The target was the group 1 truncated hemoglobin of Pigmentibacter.

Target sequence: MSNTLYSKYGGFDAIQQVVSLFYKKVLASDNLYRFFENTDMTRLIEHQTQFFSTALGGPQGYDVKKIKAAHQNLKINEADFSEVVKLLKETLEEVKIEGNDINSILTAIGGFKNDIVTA

Starting minibinder sequence: PSEEEEEKFLYFIFFLFAAVALSFISKSGLSEEEKKEEFERMKEEFKEITGADEEDVERQFKRMYKIFFN

Folding the sequences together gives this model.
């Protein structure tokens, strides 16, 4: 039996459920859906799931086209940052991640706020 | 929003999921060496899937590592 976090948390299907739930909330947000108006959400969810799965020790070698992502001066406004973090928290709660683990995740993300949120 | 704003937002969300994964890695029963190996693998996969600039990713992930592992 593999000792990977991927296997521990239910493999690809469970990870895809988490990613799908998160993006369902994002698309329902009046403020955030605008970022995805021209996005193939099926493909995005697949890419996000593949990344998260691999990050947790799942299989590598997916033959998928890279997403196009900006990397210079991540300048996300505070309202959008706060809304995404709120939706992530809700997602983790709904899939029954323990509160102490959720708090650790949110605290770490908060430590990055000044690097991500500007003007 | 512009294409650039959409791309920045996608990077941000992928980065948040990397932070979630690292939180689980840091609290796992893995050895310190295994945790570092998983972190390095995640960083390289992030570069590949996002296509983001290597220096930017290295800098941001180094800071993320310090937050979770001091």
């Amino acid at each position: 039996m593999s000792n990977t976090l991927y296997s521990k948390y239910g493999g690809f299907d469970a990870i895809q459920q988490v990613v799908s739930l998160f993006y369902k909330k994002v698309l329902a947000s009046d403020n955030l859906y605008r970022f995805f108006e021209n996005t193939d959400m099926t493909r995005l969810i697949e890419h996000q799931t593949q990344f998260f799965s691999t990050a947790l020790g799942g299989p590598q070698g997916y033959d998928v086209k890279k997403i196009k992502a900006a990397h210079q001066n991540l300048k996300i406004n505070e309202a959008d940052f706060s809304e995404v973090v709120k939706l992530l928290k809700e997602t983790l709660e709904e899939v029954k991640i323990e509160g102490n683990d959720i708090n650790s995740i949110l605290t770490a993300i908060g430590g990055f706020k000044n690097d991500i949120v500007t003007a | 929003p512009s294409e650039e704003e959409e791309e920045k937002f996608l990077y941000f969300i992928f980065f948040l999921f990397a932070a979630v994964a690292l939180s689980f890695i840091s609290k796992s029963g893995l050895s310190e060496e295994e945790k570092k190996e998983e972190f390095e693998r995640m960083k390289e996969e992030f570069k590949e899937i996002t296509g983001a600039d290597e220096e930017d990713v290295e800098r941001q992930f180094k800071r993320m590592y310090k937050i979770f592992f001091n």

All structures and binding effects described here were computed, not measured.

## Variant 1

When p.Lys8Glu and p.Phe12Asp were introduced into the starting design, which served as the reference, predicted binding declined. In binder helix 1, Phe12 had rested among target Ile76, Phe81, Val84 and Ile116; Asp12 only grazed the isoleucines. Glu8 traded target Ala70 for Leu74 and Ile76. Replacing a ring with a charge in such nonpolar surroundings was the likelier cost.

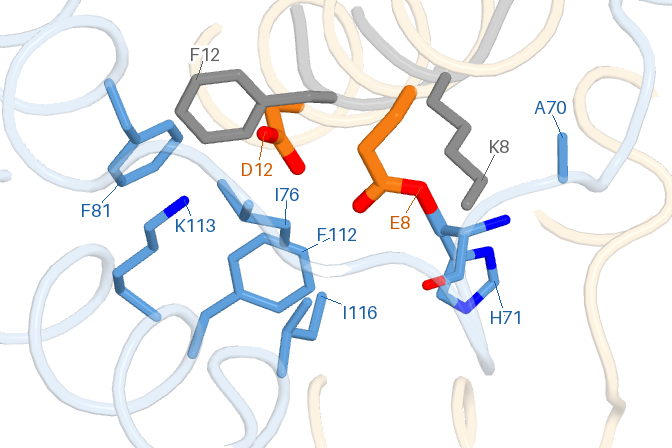
Substitutions p.Lys8Glu and p.Phe12Asp near target Ile76, Phe81 and Ile116, with old side chains gray, new ones orange and target residues blue. These views use one predicted model apiece and draw its polar contacts as dashes; only those that persist from model to model count as bonds in the text.

## Variant 2

The p.Arg41Met/p.Glu48Gln variant showed essentially unchanged predicted binding and was not kept. Both helix 2 positions were peripheral: Arg41 had brushed target Gly57 and Gln60, Met41 found no lasting partner, and residue 48 still skimmed target Lys66. Neither charge appeared important.

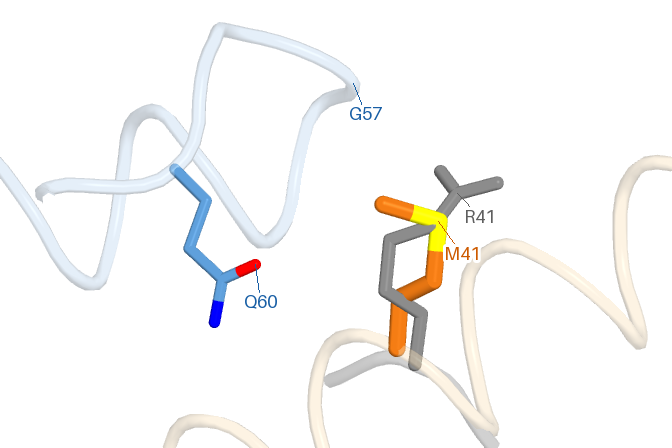
Substitution p.Arg41Met with target Gly57 and Gln60.

## Variant 3

Modelled binding by the p.Phe17Ala/p.Glu45Ser variant trailed the reference by a wide margin. Phe17, in helix 1, had reached target Phe22, Gln48 and Phe52, whereas Ala17 met only Phe51. Ser45, in helix 2, kept target Phe51 but lost Thr54. Removing the large ring probably left an aromatic pocket unfilled.

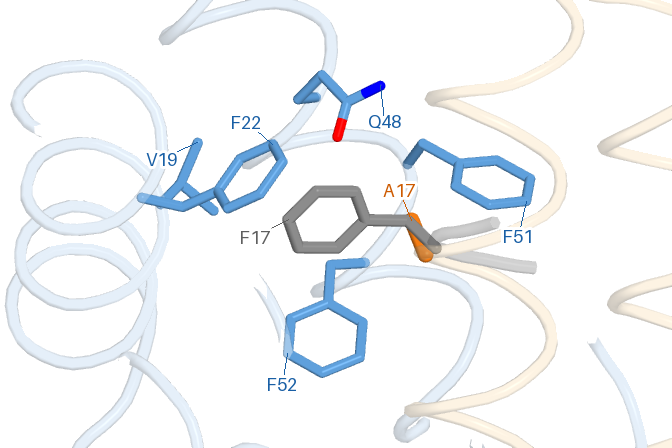
Substitution p.Phe17Ala with target Phe22, Gln48, Phe51 and Phe52.

## Variant 4

Variant p.Leu10Pro/p.Phe24Met registered a loss in predicted affinity. In helix 1, Pro10 gave up leucine's contacts with target Phe36 and Leu44 for Leu74, while Met24 retained target Tyr9 and Leu56 and exchanged Ile97 for Leu5. The binder shifted, separating its N-terminal end from target Arg34 and Phe35. Proline, which lacks the amide hydrogen for helical bonding, was the main suspect.

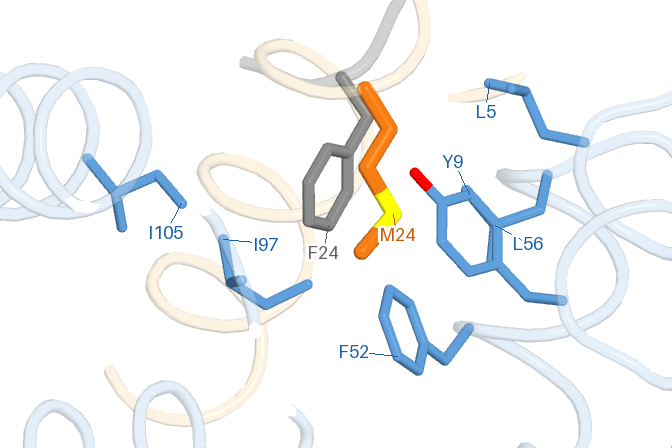
Substitution p.Phe24Met with target Leu5, Tyr9, Leu56 and Ile97.

## Variant 5

The computed effect of p.Phe14Ala with p.Ser23Thr, both in helix 1, was strongly unfavorable. Phe14 had been surrounded by target Leu44, His47, Gln48, Phe51 and Ile67; alanine scarcely reached Gln48 and Phe51. Thr23 preserved target Ile105 and added Ser104, so the vacated space at position 14 seemed the better explanation.

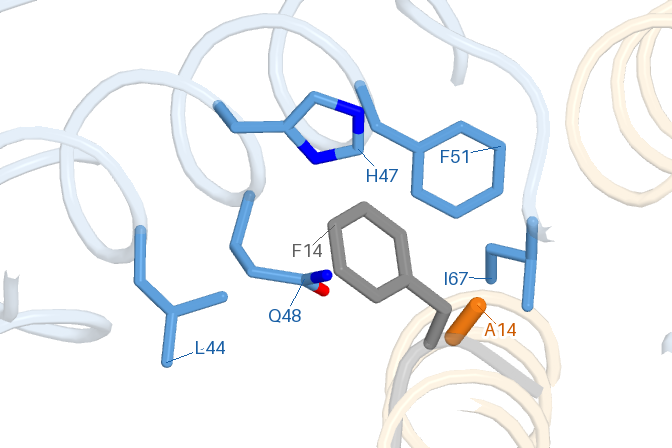
Substitution p.Phe14Ala with target Leu44, His47, Gln48, Phe51 and Ile67.

## Variant 6

When p.Glu7Phe and p.Gly51Val entered the reference, modelled binding weakened. Phe7, in helix 1, kept the backbone hydrogen bond to target Ala70 but could not reproduce glutamate's salt bridge to Lys68. Val51, in the loop after helix 2, leaned on that lysine. Other variants lost the bridge harmlessly, so restricting a flexible glycine may have mattered more.

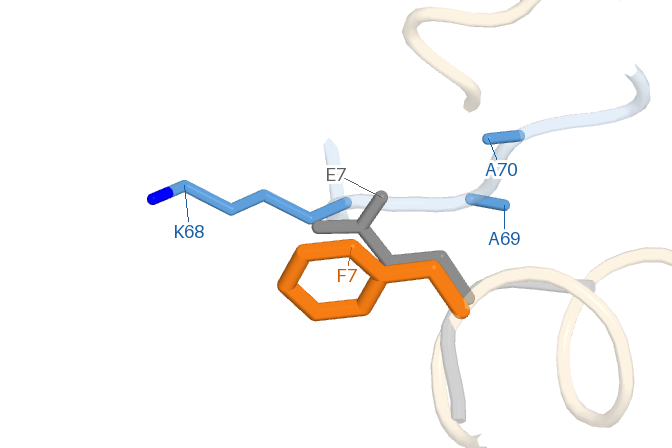
Substitution p.Glu7Phe with target Lys68, Ala69 and Ala70.

## Variant 7

The p.Phe17Trp/p.Lys27Leu variant showed reduced predicted binding. In helix 1, Trp17 retained phenylalanine's partners, added target Val18, Val19, Phe51 and Leu88, and hydrogen-bonded to Gln48. Leu27 lost lysine's salt bridge to target Asp101 and hydrogen bond to Ser104. The indole may have crowded its pocket, or leucine may have suited its polar neighbors poorly.

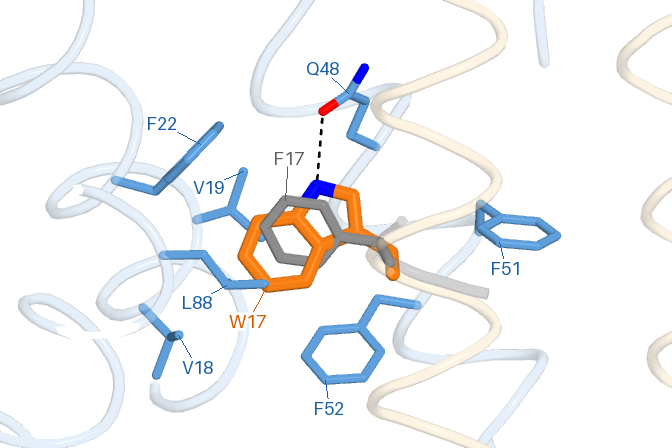
Substitution p.Phe17Trp with target Val19, Phe22, Gln48, Phe52 and Leu88.

## Variant 8

Predicted binding by the p.Glu5Ile/p.Val20Phe variant fell far behind the reference, and the binder could not be placed reliably. In helix 1, Glu5 had only grazed target Phe35, but Val20 had nestled among Phe52, Leu88 and Ile105. A phenyl ring was plausibly too large there, although no dependable structure could confirm this.

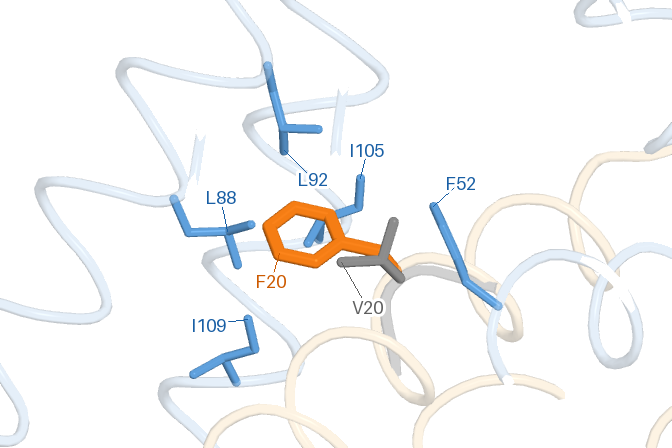
Substitution p.Val20Phe, laid onto the reference pose, with target Phe52, Leu88 and Ile105.

## Variant 9

Variant p.Glu45Leu/p.Glu48Lys brought no clear change in computed affinity and was set aside. In helix 2, Leu45 lay against target Phe51 and Thr54 as glutamate had, and Lys48 only skimmed Gln60 and Lys66. This edge of the interface seemed indifferent to charge.

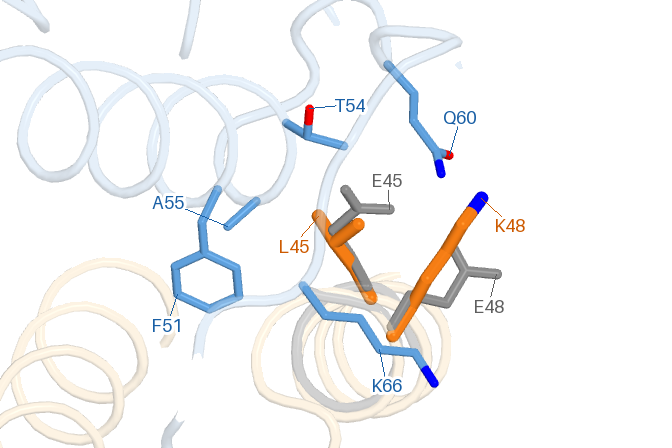
Substitutions p.Glu45Leu and p.Glu48Lys with target Phe51, Thr54, Gln60 and Lys66.

## Variant 10

The predicted effect of p.Glu6Phe with p.Phe68Tyr was neutral, leaving the reference in place. Phe6, in helix 1, extended from target Phe35 to Phe36 and Thr39; Tyr68, in helix 3, extended from Ala108 to Ser104 and Ile105. Lost contacts elsewhere, including binder Phe14 with target Leu44, may have offset these additions.

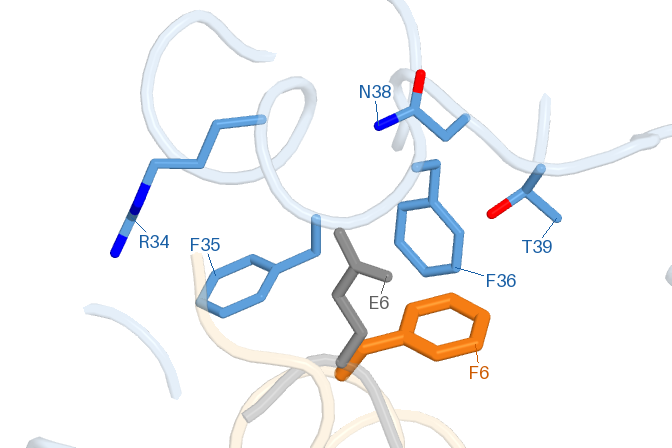
Substitution p.Glu6Phe with target Phe35, Phe36 and Thr39.

## Variant 11

When p.Phe9Leu and p.Ile49Leu were introduced, modelled binding held steady, and neither was retained. Leu9, in helix 1, kept target Phe35 and Phe36 but lost Leu32, Ile76 and Val84. Leu49, in helix 2, exchanged target His47 for Val64 while preserving its Phe51 contact and backbone hydrogen bond to Ile67. Position 9 apparently did not need a ring.

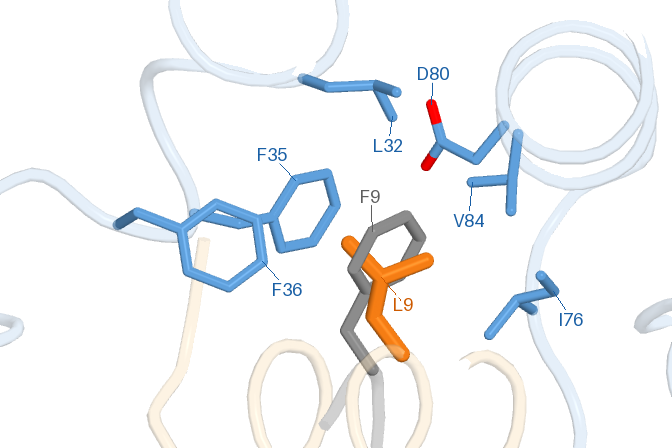
Substitution p.Phe9Leu with target Leu32, Phe35, Phe36, Ile76 and Val84.

## Variant 12

The p.Ile13Lys/p.Ala52Ile variant showed sharply reduced predicted binding, with no trustworthy placement on the target. Ile13, in helix 1, had sat against target Phe22, Tyr23 and Phe36, and loop residue Ala52 against His71. Burying lysine's charge among aromatic rings was probably costly, though the bulkier loop residue may have contributed.

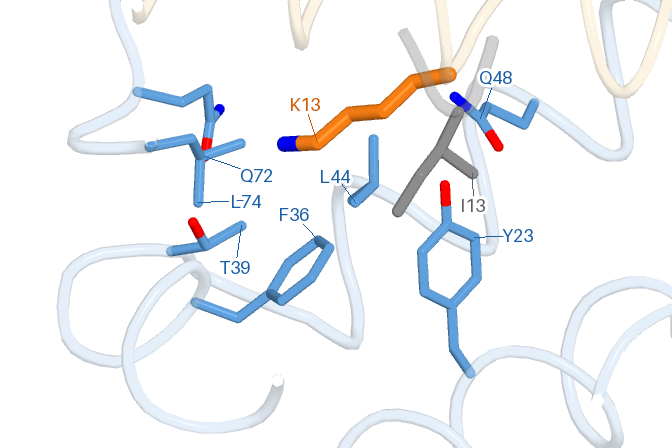
Substitution p.Ile13Lys with target Tyr23, Phe36 and Leu44.

## Variant 13

Computed binding by the p.Lys27Gln/p.Met64Leu variant resembled that of the reference, which was kept. Gln27, at the end of helix 1, made only glancing contact with target Asp101 and Ser104, while Leu64, in helix 3, took over methionine's contact with Phe112. The salt bridge from Lys27 therefore looked dispensable.

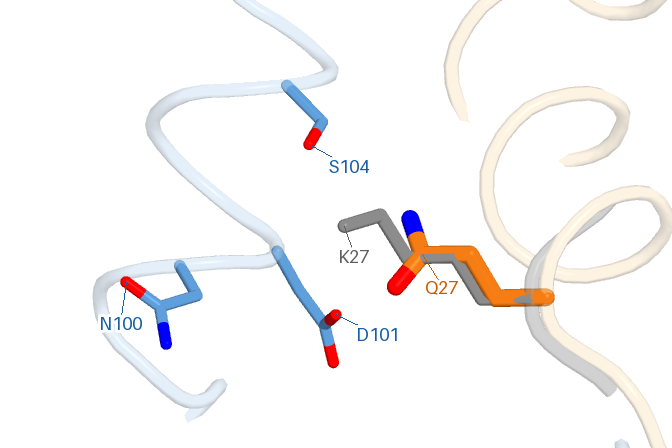
Substitution p.Lys27Gln with target Asn100, Asp101 and Ser104.

## Variant 14

Variant p.Lys8Met/p.Met64Asn left predicted affinity about level and was not adopted. Met8, in helix 1, added target Leu74, Ile76 and Ile116 to lysine's contact with Ala70. Asn64, in helix 3, lost target Phe112 and just brushed Ala108. Either a nonpolar gain balanced a loss, or neither position mattered much.

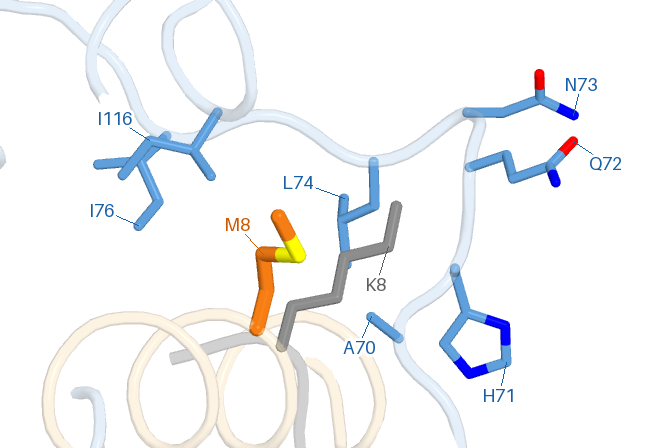
Substitution p.Lys8Met with target Ala70, Leu74, Ile76 and Ile116.

## Variant 15

The modelled effect of p.Leu10Ile with p.Phe14Glu was unfavorable. In helix 1, Ile10 kept target Leu44 but traded Phe36 for Ile67. Glu14 hydrogen-bonded to target His47 and Gln48 and still met Phe51, yet lost Leu44 and Ile67. The polar bonds may not have repaid the missing ring and the cost of burying a carboxylate.

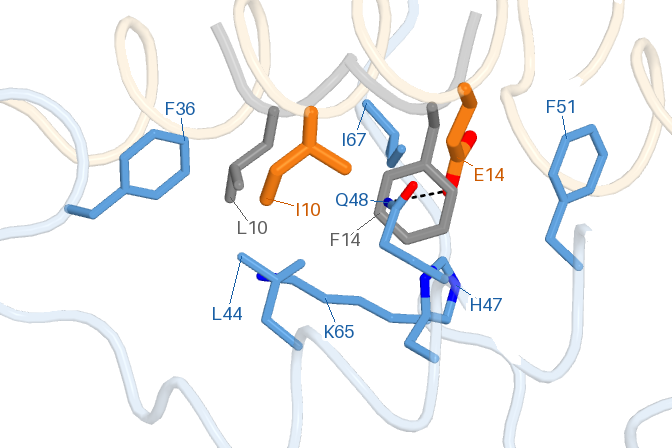
Substitutions p.Leu10Ile and p.Phe14Glu with target Phe36, Leu44, His47, Gln48 and Ile67.

## Variant 16

When p.Phe24Leu and p.Glu45Asp were introduced, predicted binding improved, and this variant became the reference. Leu24, in helix 1, kept target Tyr9 and Leu56 but lost Ile97; Asp45, in helix 2, kept Phe51 but lost Thr54. Binder Lys27 gained contact with target Asp101. Smaller side chains may have eased the fit, but the contacts did not clearly explain the gain or assign it to either substitution.

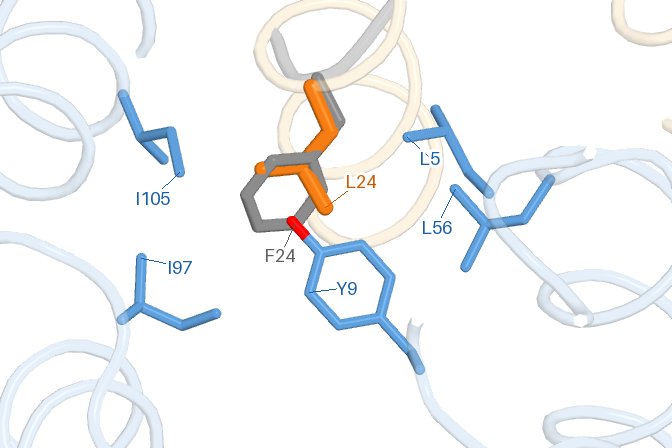
Substitution p.Phe24Leu with target Tyr9, Leu56 and Ile97.

## Variant 17

The p.Leu10Ile/p.Ala52Val variant showed weaker computed binding than the new reference. Ile10 again exchanged target Phe36 for Ile67, and binder Phe14 lost target Leu44. Loop residue 52 went from grazing target Ala70 to touching Gln72. Branching close to the backbone may have fitted poorly at either position.

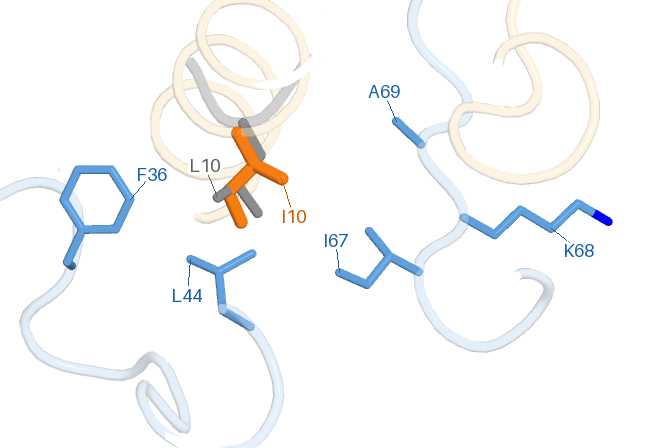
Substitution p.Leu10Ile with target Phe36, Leu44 and Ile67.

## Variant 18

Predicted binding by the p.Glu5Gly/p.Gly51Trp variant lagged far behind the reference. Residue 5 still only brushed target Phe35, while Trp51 lay against Lys66 and Lys68, where glycine had made little contact. Binder Lys8 lost its hydrogen bond to the backbone of target Asn73. Glycine may have destabilized helix 1, and tryptophan may have strained the loop.

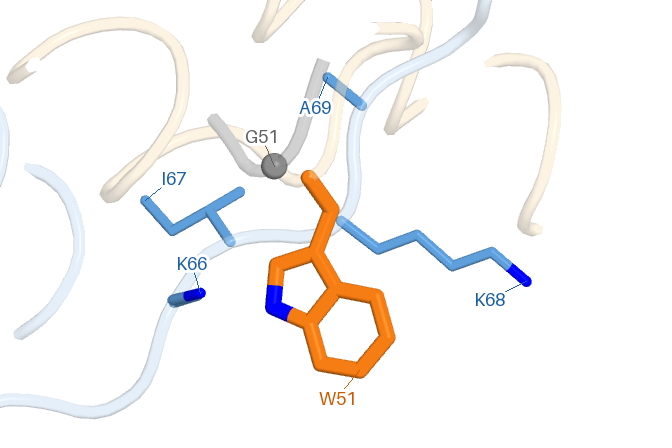
Substitution p.Gly51Trp with target Lys66, Ile67 and Lys68.

## Variant 19

Variant p.Phe9Met/p.Phe68His registered a gain in predicted affinity and became the reference. Met9, in helix 1, kept target Phe35, Phe36, Asp80 and Val84 but released Leu32 and Ile76. His68, in helix 3, still touched target Ala108. Target Phe112 gained contact with binder Leu16 and Ala19 and lost it with Arg63 and Met64. Flexible methionine may have let helix 1 settle better, though neither substitution was tested alone.

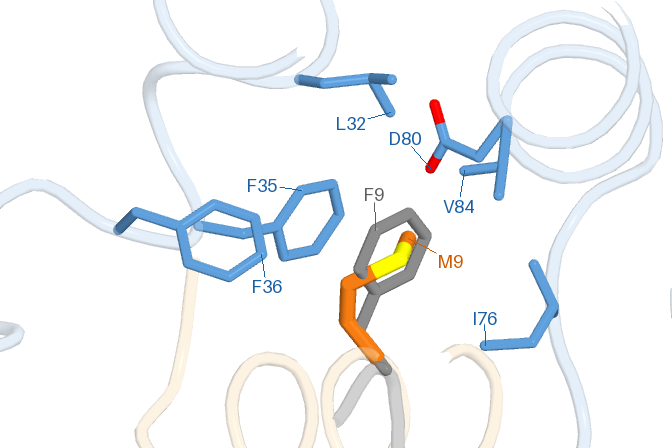
Substitution p.Phe9Met with target Phe35, Phe36, Asp80 and Val84.

## Final design

The best design carried p.Phe9Met, p.Phe24Leu, p.Glu45Asp and p.Phe68His. Its predicted binding far exceeded that of the starting design, and its interface was modelled with confidence.

Final sequence: PSEEEEEKMLYFIFFLFAAVALSLISKSGLSEEEKKEEFERMKEDFKEITGADEEDVERQFKRMYKIHFN

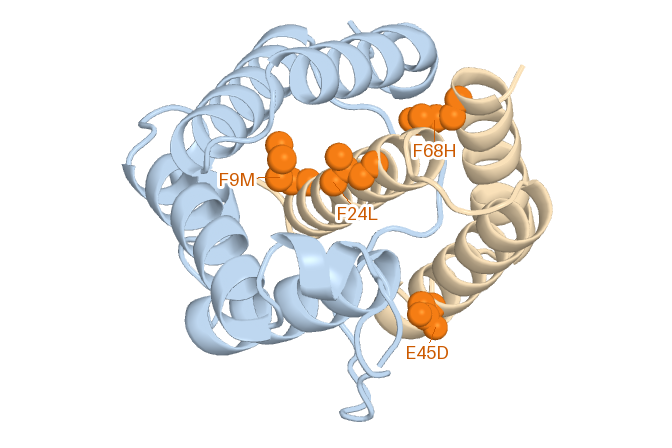
The final complex, with the target pale blue, the binder pale orange and side chains that differ from the start as orange spheres.

## What the target favored

Because substitutions came in pairs, preferences at single positions remained inferences. The predictions favored a nonpolar face on binder helix 1, with side chains matched in size to their sites. Phenylalanine suited position 12 against target Ile76, Phe81 and Val84, position 14 against Leu44, His47 and Phe51, and position 17 against Phe22 and Phe52. Aliphatic binder residues completed this core: Leu10 beside target Phe36, Ile13 beside Phe22 and Tyr23, and Val20 beside Leu88 and Ile105.

Toward the ends of that face, the best design used methionine at 9 and leucine at 24 in place of rings. It also had Asp45 beside target Phe51 and His68 beside Ala108, although both positions tolerated other residues, as did 41, 48 and 64. The salt bridges from binder positions 7 and 27 appeared optional.

The predictions argued against charges or alanine in the core, proline or isoleucine at 10, larger rings at 17 or a ring at 20, and bulkier replacements for loop residues Gly51 and Ala52. Both variants that replaced Glu5 also fared badly, though their partner substitutions could have been responsible. Additional contacts alone were a poor guide to predicted binding.